# Fitting a helical minibinder to a DUF5615 domain

How can a small protein grip a surface built largely from loops, where nonpolar side chains, exposed backbone groups and charges of both signs lie close together? It has to cover the nonpolar patches while giving partners to the polar groups it takes out of water. That is the problem posed by this site on a DUF5615 domain-containing protein from Gammaproteobacteria.

The target sequence: MRWLLNESIPLTTIRELEAAGHDVLAIKEHSLGSRDEDVMALVHRERRVIVTFERDYGELVFRYRLPQPAGVVYLRFAPQTLQESAAHLLQLIASGAVLEGKFTTVDRTHIRQRPLA

The starting binder, 74 residues long: QRPPLTAEEAERTFMAALLNFLEDNGLPEMIPALSPEEIARLRREFRAFLRARGYQRPSKAEVRRFFARALGIQ

Computed backbone of the complex, before any changes:
């Protein structure tokens, strides 16, 4: 899959997703411009799924009327290890859940999905 | 105008930011080495830091400066 990882996601998660064969674009590793609009345009053009620990990051589309990402994954747990976000993402993929067109909320025990738009 | 952090959001922000700070500074081995008491102290100080700001969301730079001072790193 193609991902965008915002700055809240650990570097370890980038490495583990890439090792599993995913295309990862990480804000920490790239100068994507200074504005959320530029980031969202790139995410939309490349059809990336956003991953973030920040609830309001998934609201950028609605707040600023920006082009939609392929999907949003919101990690709603307090991480205790660097590996947890990658582990949850890989498990989510292995579950067969469809992320495109969805706002997916992941806590430690449950996954909740709603249409992105 | 981002809304103020809720208590639940503050806890997730604290943990994610702590882990990121240690990883970004080349100290990921400190994560399992921090005692529950040390984490509880850092959490209290982080919440006081947020309270002093009216629970407005701090910038990434402000959060990094907070942890650098609280952990004595740099």
């Amino acid at each position: 899959m193609r991902w965008l990882l915002n700055e809240s996601i650990p570097l370890t998660t980038i490495r583990e997703l890439e090792a599993a064969g995913h295309d990862v674009l990480a804000i920490k590793e790239h100068s994507l411009g200074s504005r959320d609009e530029d980031v969202m345009a790139l995410v939309h053009r490349e059809r990336r799924v956003i991953v973030t620990f920040e609830r309001d990051y998934g609201e950028l589309v609605f707040r600023y009327r920006l082009p939609q990402p392929a999907g949003v994954v919101y990690l709603r747990f307090a991480p205790q290890t660097l590996q947890e976000s990658a582990a949850h993402l890989l498990q989510l993929i292995a579950s067969g859940a469809v992320l495109e067109g969805k706002f997916t909320t992941v806590d430690r025990t449950h996954i909740r999905q709603r249409p992105l738009a | 105008q981002r809304p103020p952090l809720t208590a639940e959001e503050a806890e997730r922000t604290f943990m994610a930011a702590l882990l990121n700070f240690l990883e970004d500074n080349g100290l990921p081995e400190m994560i399992p080495a921090l005692s529950p008491e040390e984490i509880a102290r850092l959490r209290r100080e982080f919440r006081a830091f947020l309270r002093a700001r009216g629970y407005q969301r701090p910038s990434k730079a402000e959060v990094r400066r907070f942890f650098a001072r609280a952990l004595g790193i740099q």

Every structure and verdict here comes from computed predictions of the interface, not from measured binding. Each round makes one or more swaps in the binder and compares the result with the reference, the best design so far.

## The charged edges and the face of helix 1

What happens with R2M/D24S, in the binder's opening loop and helix 1? The calculation strongly disfavors the pair. In the reference, binder R2 forms a salt bridge with target D56, and binder D24 with target K28. Neutral replacements cannot make these bridges, and the variant has no reliable placement on the target. Either swap could be responsible.

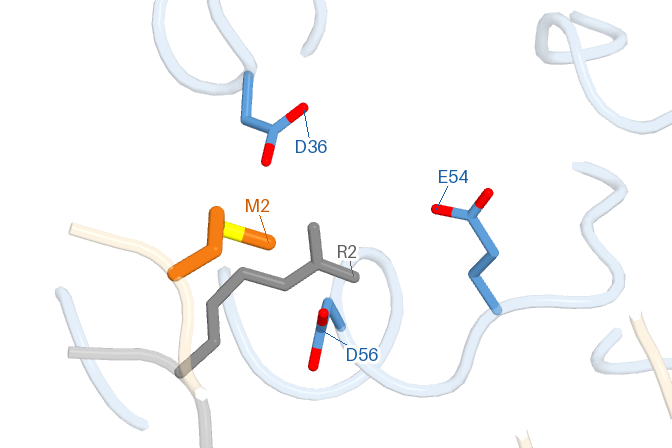
R2M near target D36, E54 and D56, with the old side chain in gray, the new one in orange and target residues in blue. The close-ups each come from a single predicted structure, whose polar contacts are dashed; the text follows the consensus of the predictions, so the two can differ.

How does E23L fare in helix 1? It is heavily disfavored. Binder E23 rests against target P10, L11 and L82, and hydrogen-bonds to the backbone of L11 and T12 and to the T12 side chain. Leucine offers nonpolar surface but cannot accept those bonds, which may explain why no convincing complex emerges.

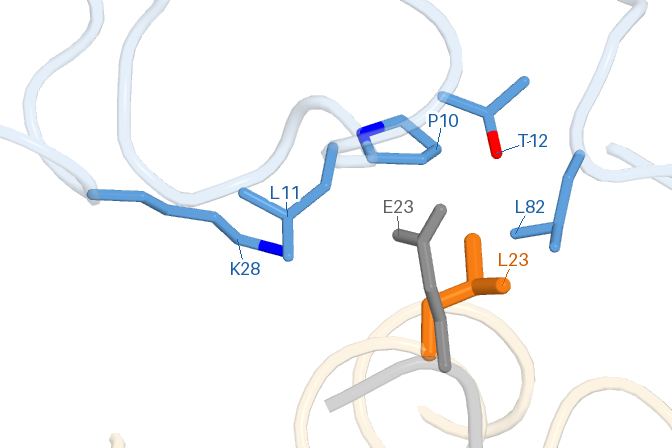
E23L laid onto the earlier pose, beside target P10, L11, T12 and L82.

What about L19N, one helical turn earlier? The swap is disfavored. Binder L19 lies against target P79, Q80 and T81. With asparagine the binder shifts, and N19 meets target P10 and L82 and hydrogen-bonds to L11 and T12. Binder R12 gains contact with target F53, binder M15 trades target A78 for T81, and binder R2 loses its salt bridge. The new hydrogen bonds apparently do not repay the rearrangement.

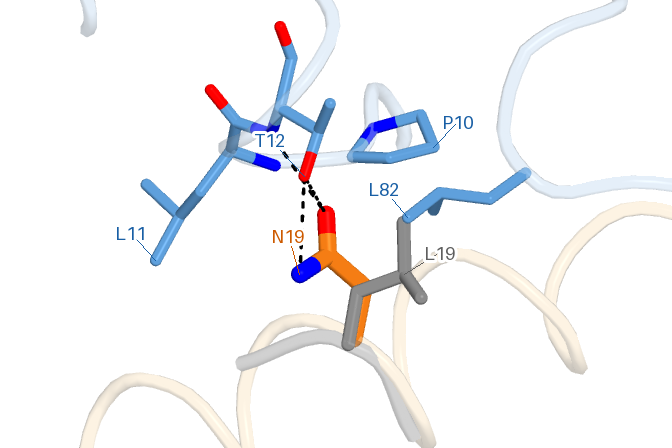
L19N with the old binder laid onto the new pose, near target P10, L11, T12 and L82.

Does helix 1 suit M15V? The calculation disfavors it by a wide margin. Binder M15 stretches along target A78, P79 and Q80, whereas the valine variant cannot be placed with confidence. A short, branched side chain probably lacks the reach to follow this loop.

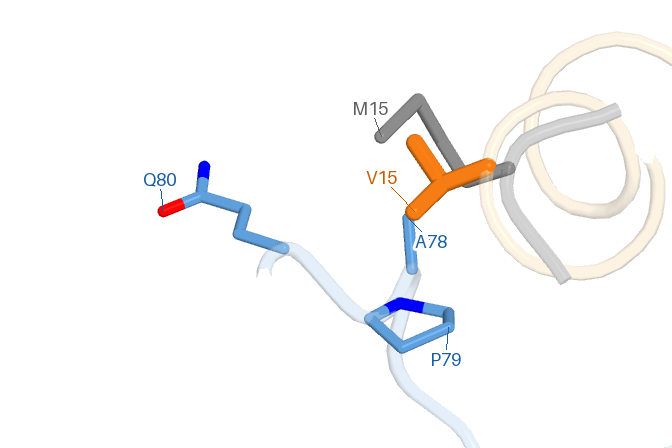
M15V laid onto the earlier pose, beside target A78, P79 and Q80.

What comes of E11D/L19H, both in helix 1? Together they are strongly disfavored. Binder E11 only grazes target A78, while L19 covers the target's P79 to T81 stretch, and the variant's position is uncertain. A polar ring in place of leucine is the likelier cause, though the swaps are not separated.

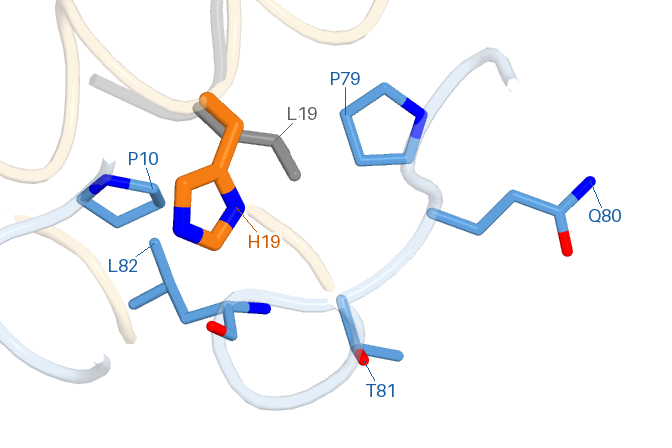
L19H laid onto the earlier pose, near target P79, Q80 and T81.

What does an extra methylene do in D24E? This swap is favored, and the variant becomes the reference. Binder E24 keeps the salt bridge to target K28, perhaps at a more comfortable reach. Elsewhere, binder E8 gains a bridge to target R76, binder R12 settles against target Y74, and binder R57 switches its bridge from target D56 to E54. Later designs carry E24.

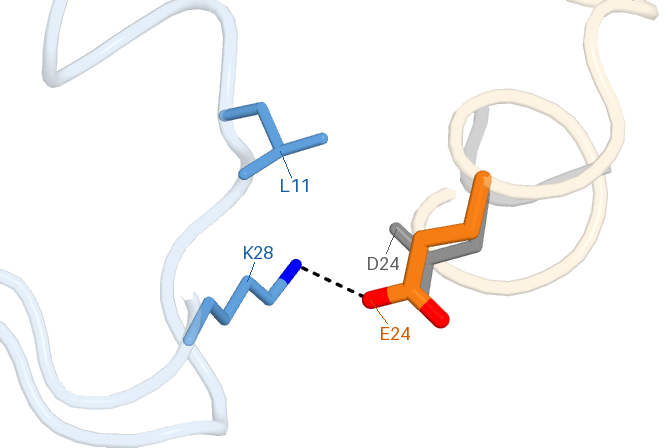
D24E beside target L11 and K28.

## Helix 1 and the binder loops

Is there a place for the aromatic ring of E23W? The swap is sharply disfavored. Tryptophan is far bulkier than glutamate and cannot reproduce the carboxylate's hydrogen bonds to target L11 and T12. Either difference could account for the absence of a dependable pose.

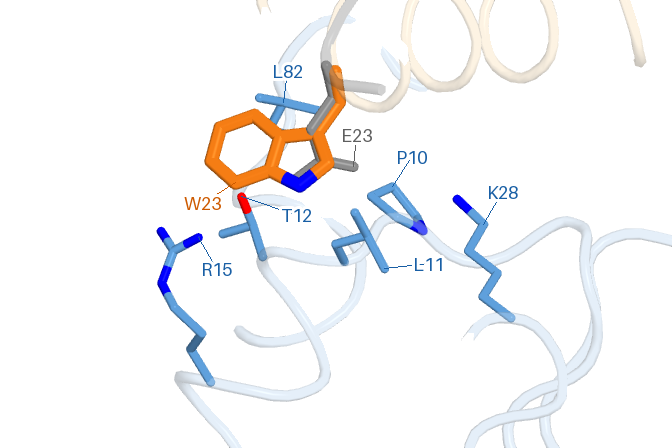
E23W laid onto the earlier pose, among target P10, L11, T12 and L82.

How is A16K received in the middle of helix 1? The calculation strongly disfavors it. Binder A16 nestles against target F53 and P79, and with lysine no clear arrangement is predicted. A long, charged side chain is probably a poor match for this nonpolar spot.

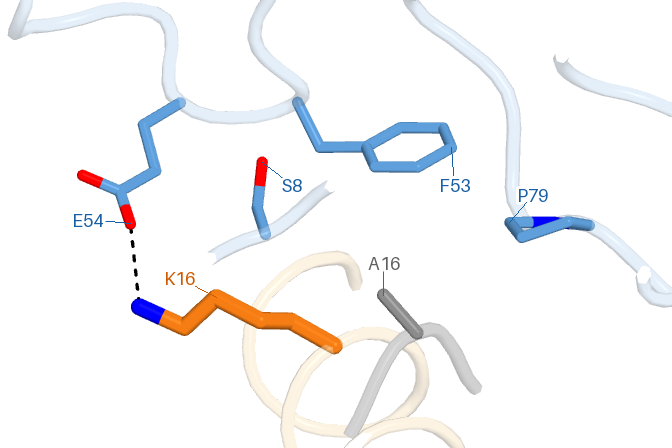
A16K near target S8, F53, E54 and P79.

What if E9K reverses a charge early in helix 1? The reversal is heavily disfavored. In the reference, binder E9 forms a salt bridge with target R55. Lysine would turn that attraction into repulsion, a plausible reason why the modelled complex becomes unreliable.

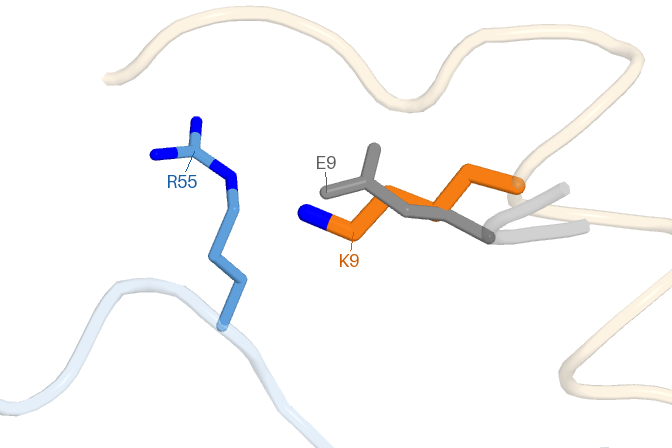
E9K laid onto the earlier pose, beside target R55.

How do the smaller side chains of L19V/R57T perform? They are disfavored by a large margin. Binder L19 contacts target P79, Q80 and T81, and the binder's loop residue R57 pairs with target E54. The variant gives up both reach and charge and has no trustworthy pose, so the blame cannot be divided.

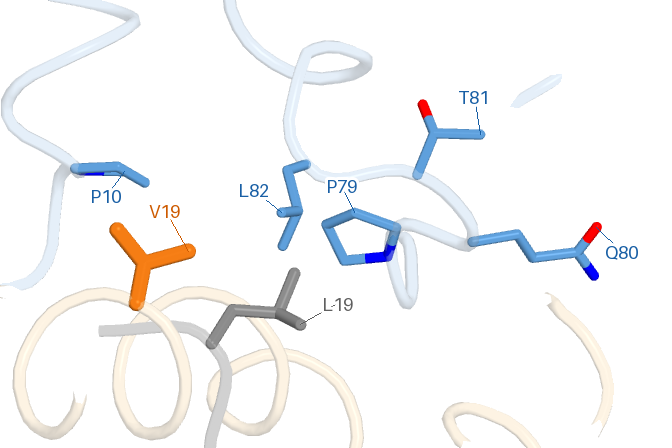
L19V near target P10, P79, Q80, T81 and L82.

What does R2M do alone? It is strongly disfavored. Methionine still lies against target D56 and also reaches target L60, but the arginine's salt bridge to D56 is gone, and binder E9 now sits near that like-charged aspartate. Added packing seems a poor substitute for positive charge here.

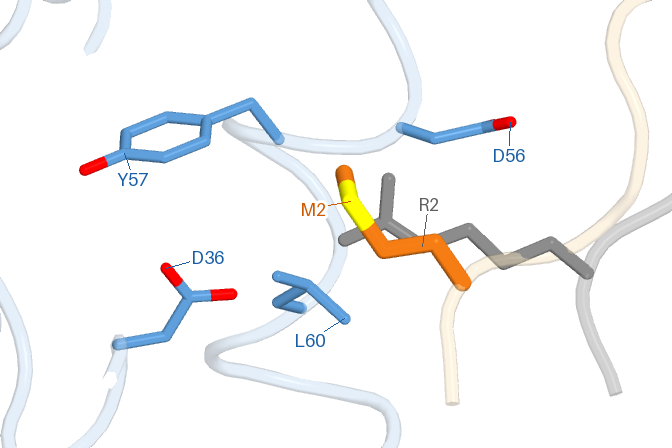
R2M near target D36, D56, Y57 and L60.

Where does R12M/L19S leave helix 1? The calculation disfavors it severely. Binder R12 lies across target F53, Y74, R76, F77 and A78, hydrogen-bonding to the F53 backbone and to Y74. Methionine cannot donate those bonds, and serine lacks the nonpolar surface of L19. Either loss might explain why the binder finds no definite seat.

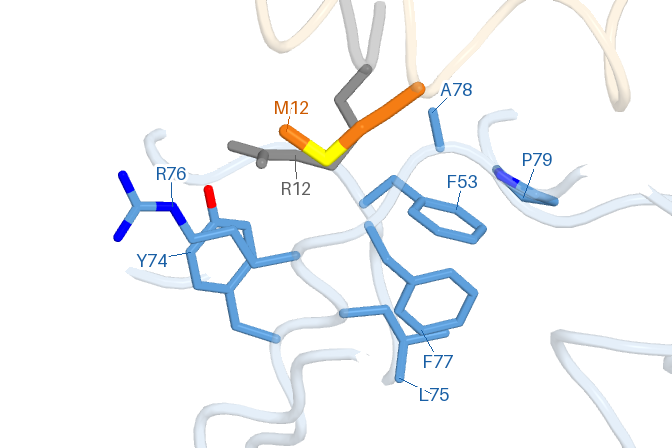
R12M among target F53, Y74, R76, F77 and A78.

What follows from M15V/E23D? This pair is strongly disfavored. Valine shortens the side chain facing target A78 to Q80, aspartate shortens the one facing target L11 and T12, and no credible pose results. M15V already fares badly alone in the starting design, so this round says little about aspartate.

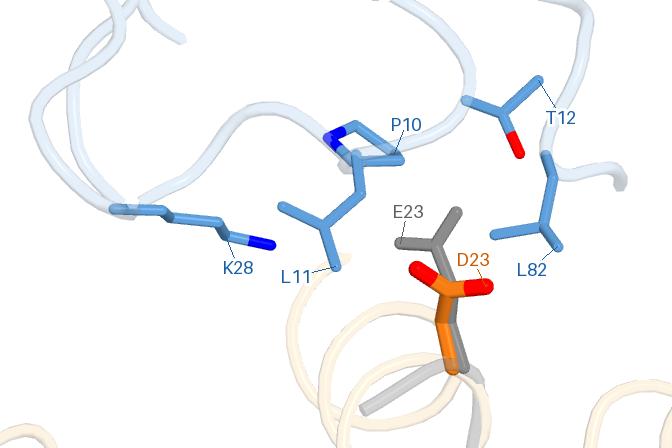
E23D laid onto the earlier pose, beside target P10, L11, T12 and L82.

And A16E/E23D? The combination is heavily disfavored. Besides shortening the acid at binder position 23, it puts a charge where alanine meets target F53 and P79, and the placement is again uncertain. The result fits the idea that position 16 dislikes charge of either sign, without isolating that effect.

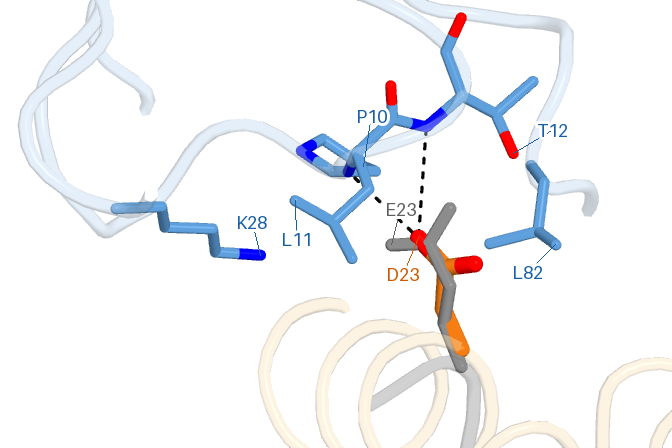
E23D near target P10, L11, T12, K28 and L82.

## Helices 1 and 4

How does E9Y/K60R, with a swap in each of these helices, compare? It is disfavored. Binder Y9 merely brushes target R55, where glutamate makes a salt bridge. Binder K60 lightly touches target E7 and K28, but R60 keeps no lasting contact, and binder R2, R12 and R57 each lose some packing. The missing bridge is a reasonable suspect, although both swaps may contribute.

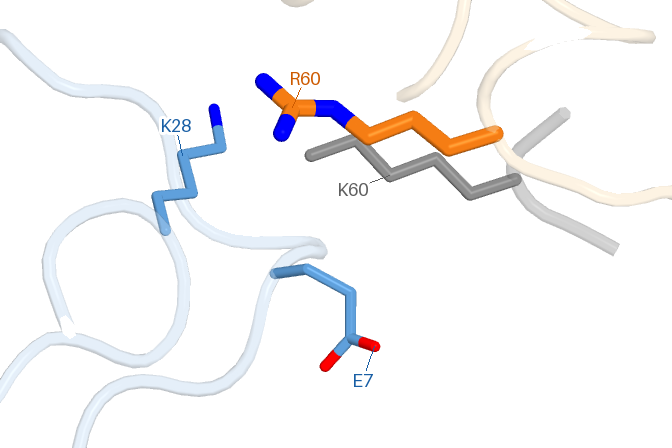
K60R near target E7 and K28.

What is the effect of trimming helix 4 with K60A? The calculation disfavors the trim. Alanine keeps a faint contact with target E7 and loses the equally faint one with target K28. So small a change in contacts does not explain the outcome.

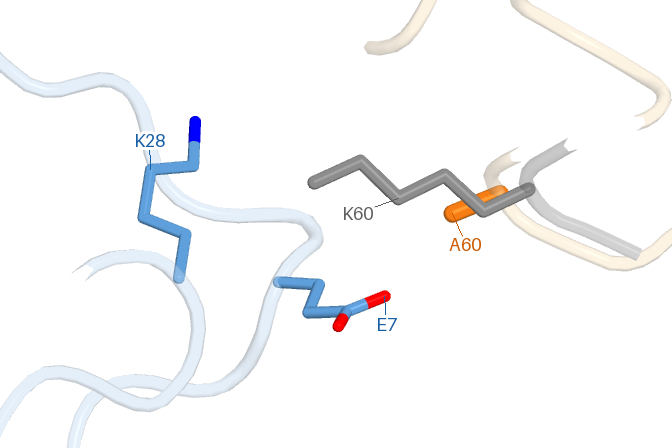
K60A beside target E7 and K28.

Can a hydroxyl serve in E23S? The swap is strongly disfavored. Serine can hydrogen-bond, but it is uncharged and probably too short to engage target L11 and T12 as glutamate does. As with leucine and tryptophan here, no reliable complex is predicted.

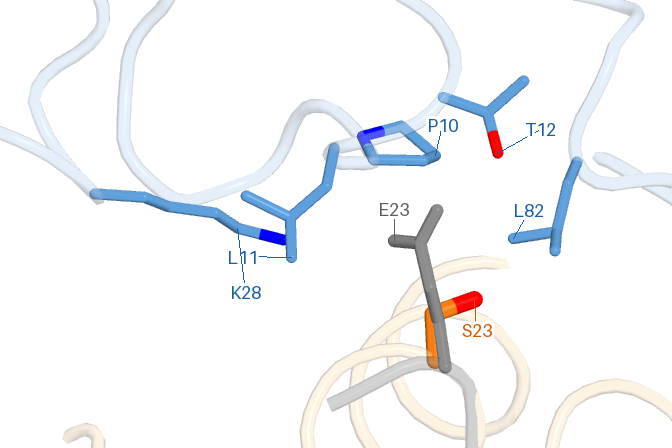
E23S laid onto the earlier pose, near target P10, L11, T12 and L82.

What about A16V/V63A, in helices 1 and 4? The calculation strongly favors the pair, which becomes the reference. Binder V16 keeps alanine's contacts with target F53 and P79 and adds target S8, while binder position 63 has no persistent target contact before or after. The gain comes even though binder E8 and R57 lose their salt bridges and R2 loses its packing against target D56. Valine may fill spare room without the length or charge of lysine or glutamate, but an indirect contribution from V63A cannot be excluded.

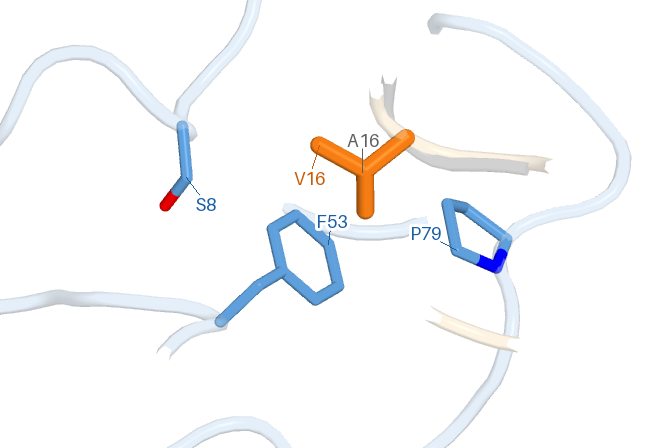
A16V beside target S8, F53 and P79.

## The interface as a whole

The best design overall carries A16V/D24E/V63A, is strongly favored over the start and has a confidently predicted interface.

Its sequence: QRPPLTAEEAERTFMVALLNFLEENGLPEMIPALSPEEIARLRREFRAFLRARGYQRPSKAEARRFFARALGIQ

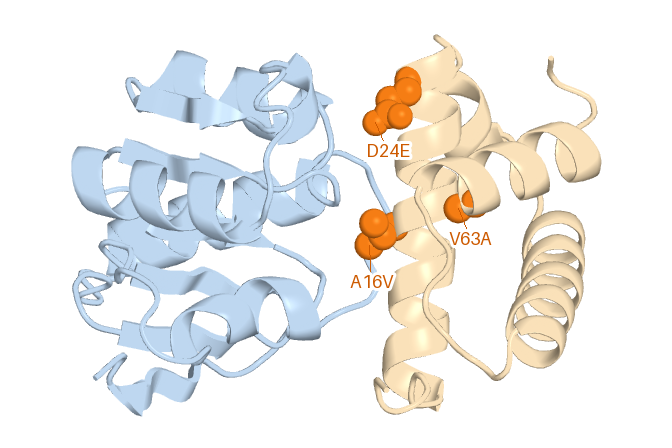
The whole final complex, with the target in pale blue, the binder in pale orange and side chains that differ from the start as orange spheres.

What, then, does this target want? The predictions favor an interface carried by binder helix 1. Its R12 bonds to target F53 and Y74, its M15 and L19 lay nonpolar surface along the target loop around P79, and its E23 reaches target L11 and T12. Binder position 16 appears to suit a compact nonpolar residue, with valine favored in company with V63A. Binder N20 hydrogen-bonds to target S8 and K28, though no swap tests it.

Around this core, the predictions favor complementary charges: binder R2 opposite target D56, E9 opposite target R55, and glutamate rather than aspartate at 24 opposite target K28. They also prefer lysine at binder position 60, for unclear reasons. They argue against removing those charge pairs, putting a long charged residue at 16, shortening M15, making L19 smaller or polar, or replacing E23.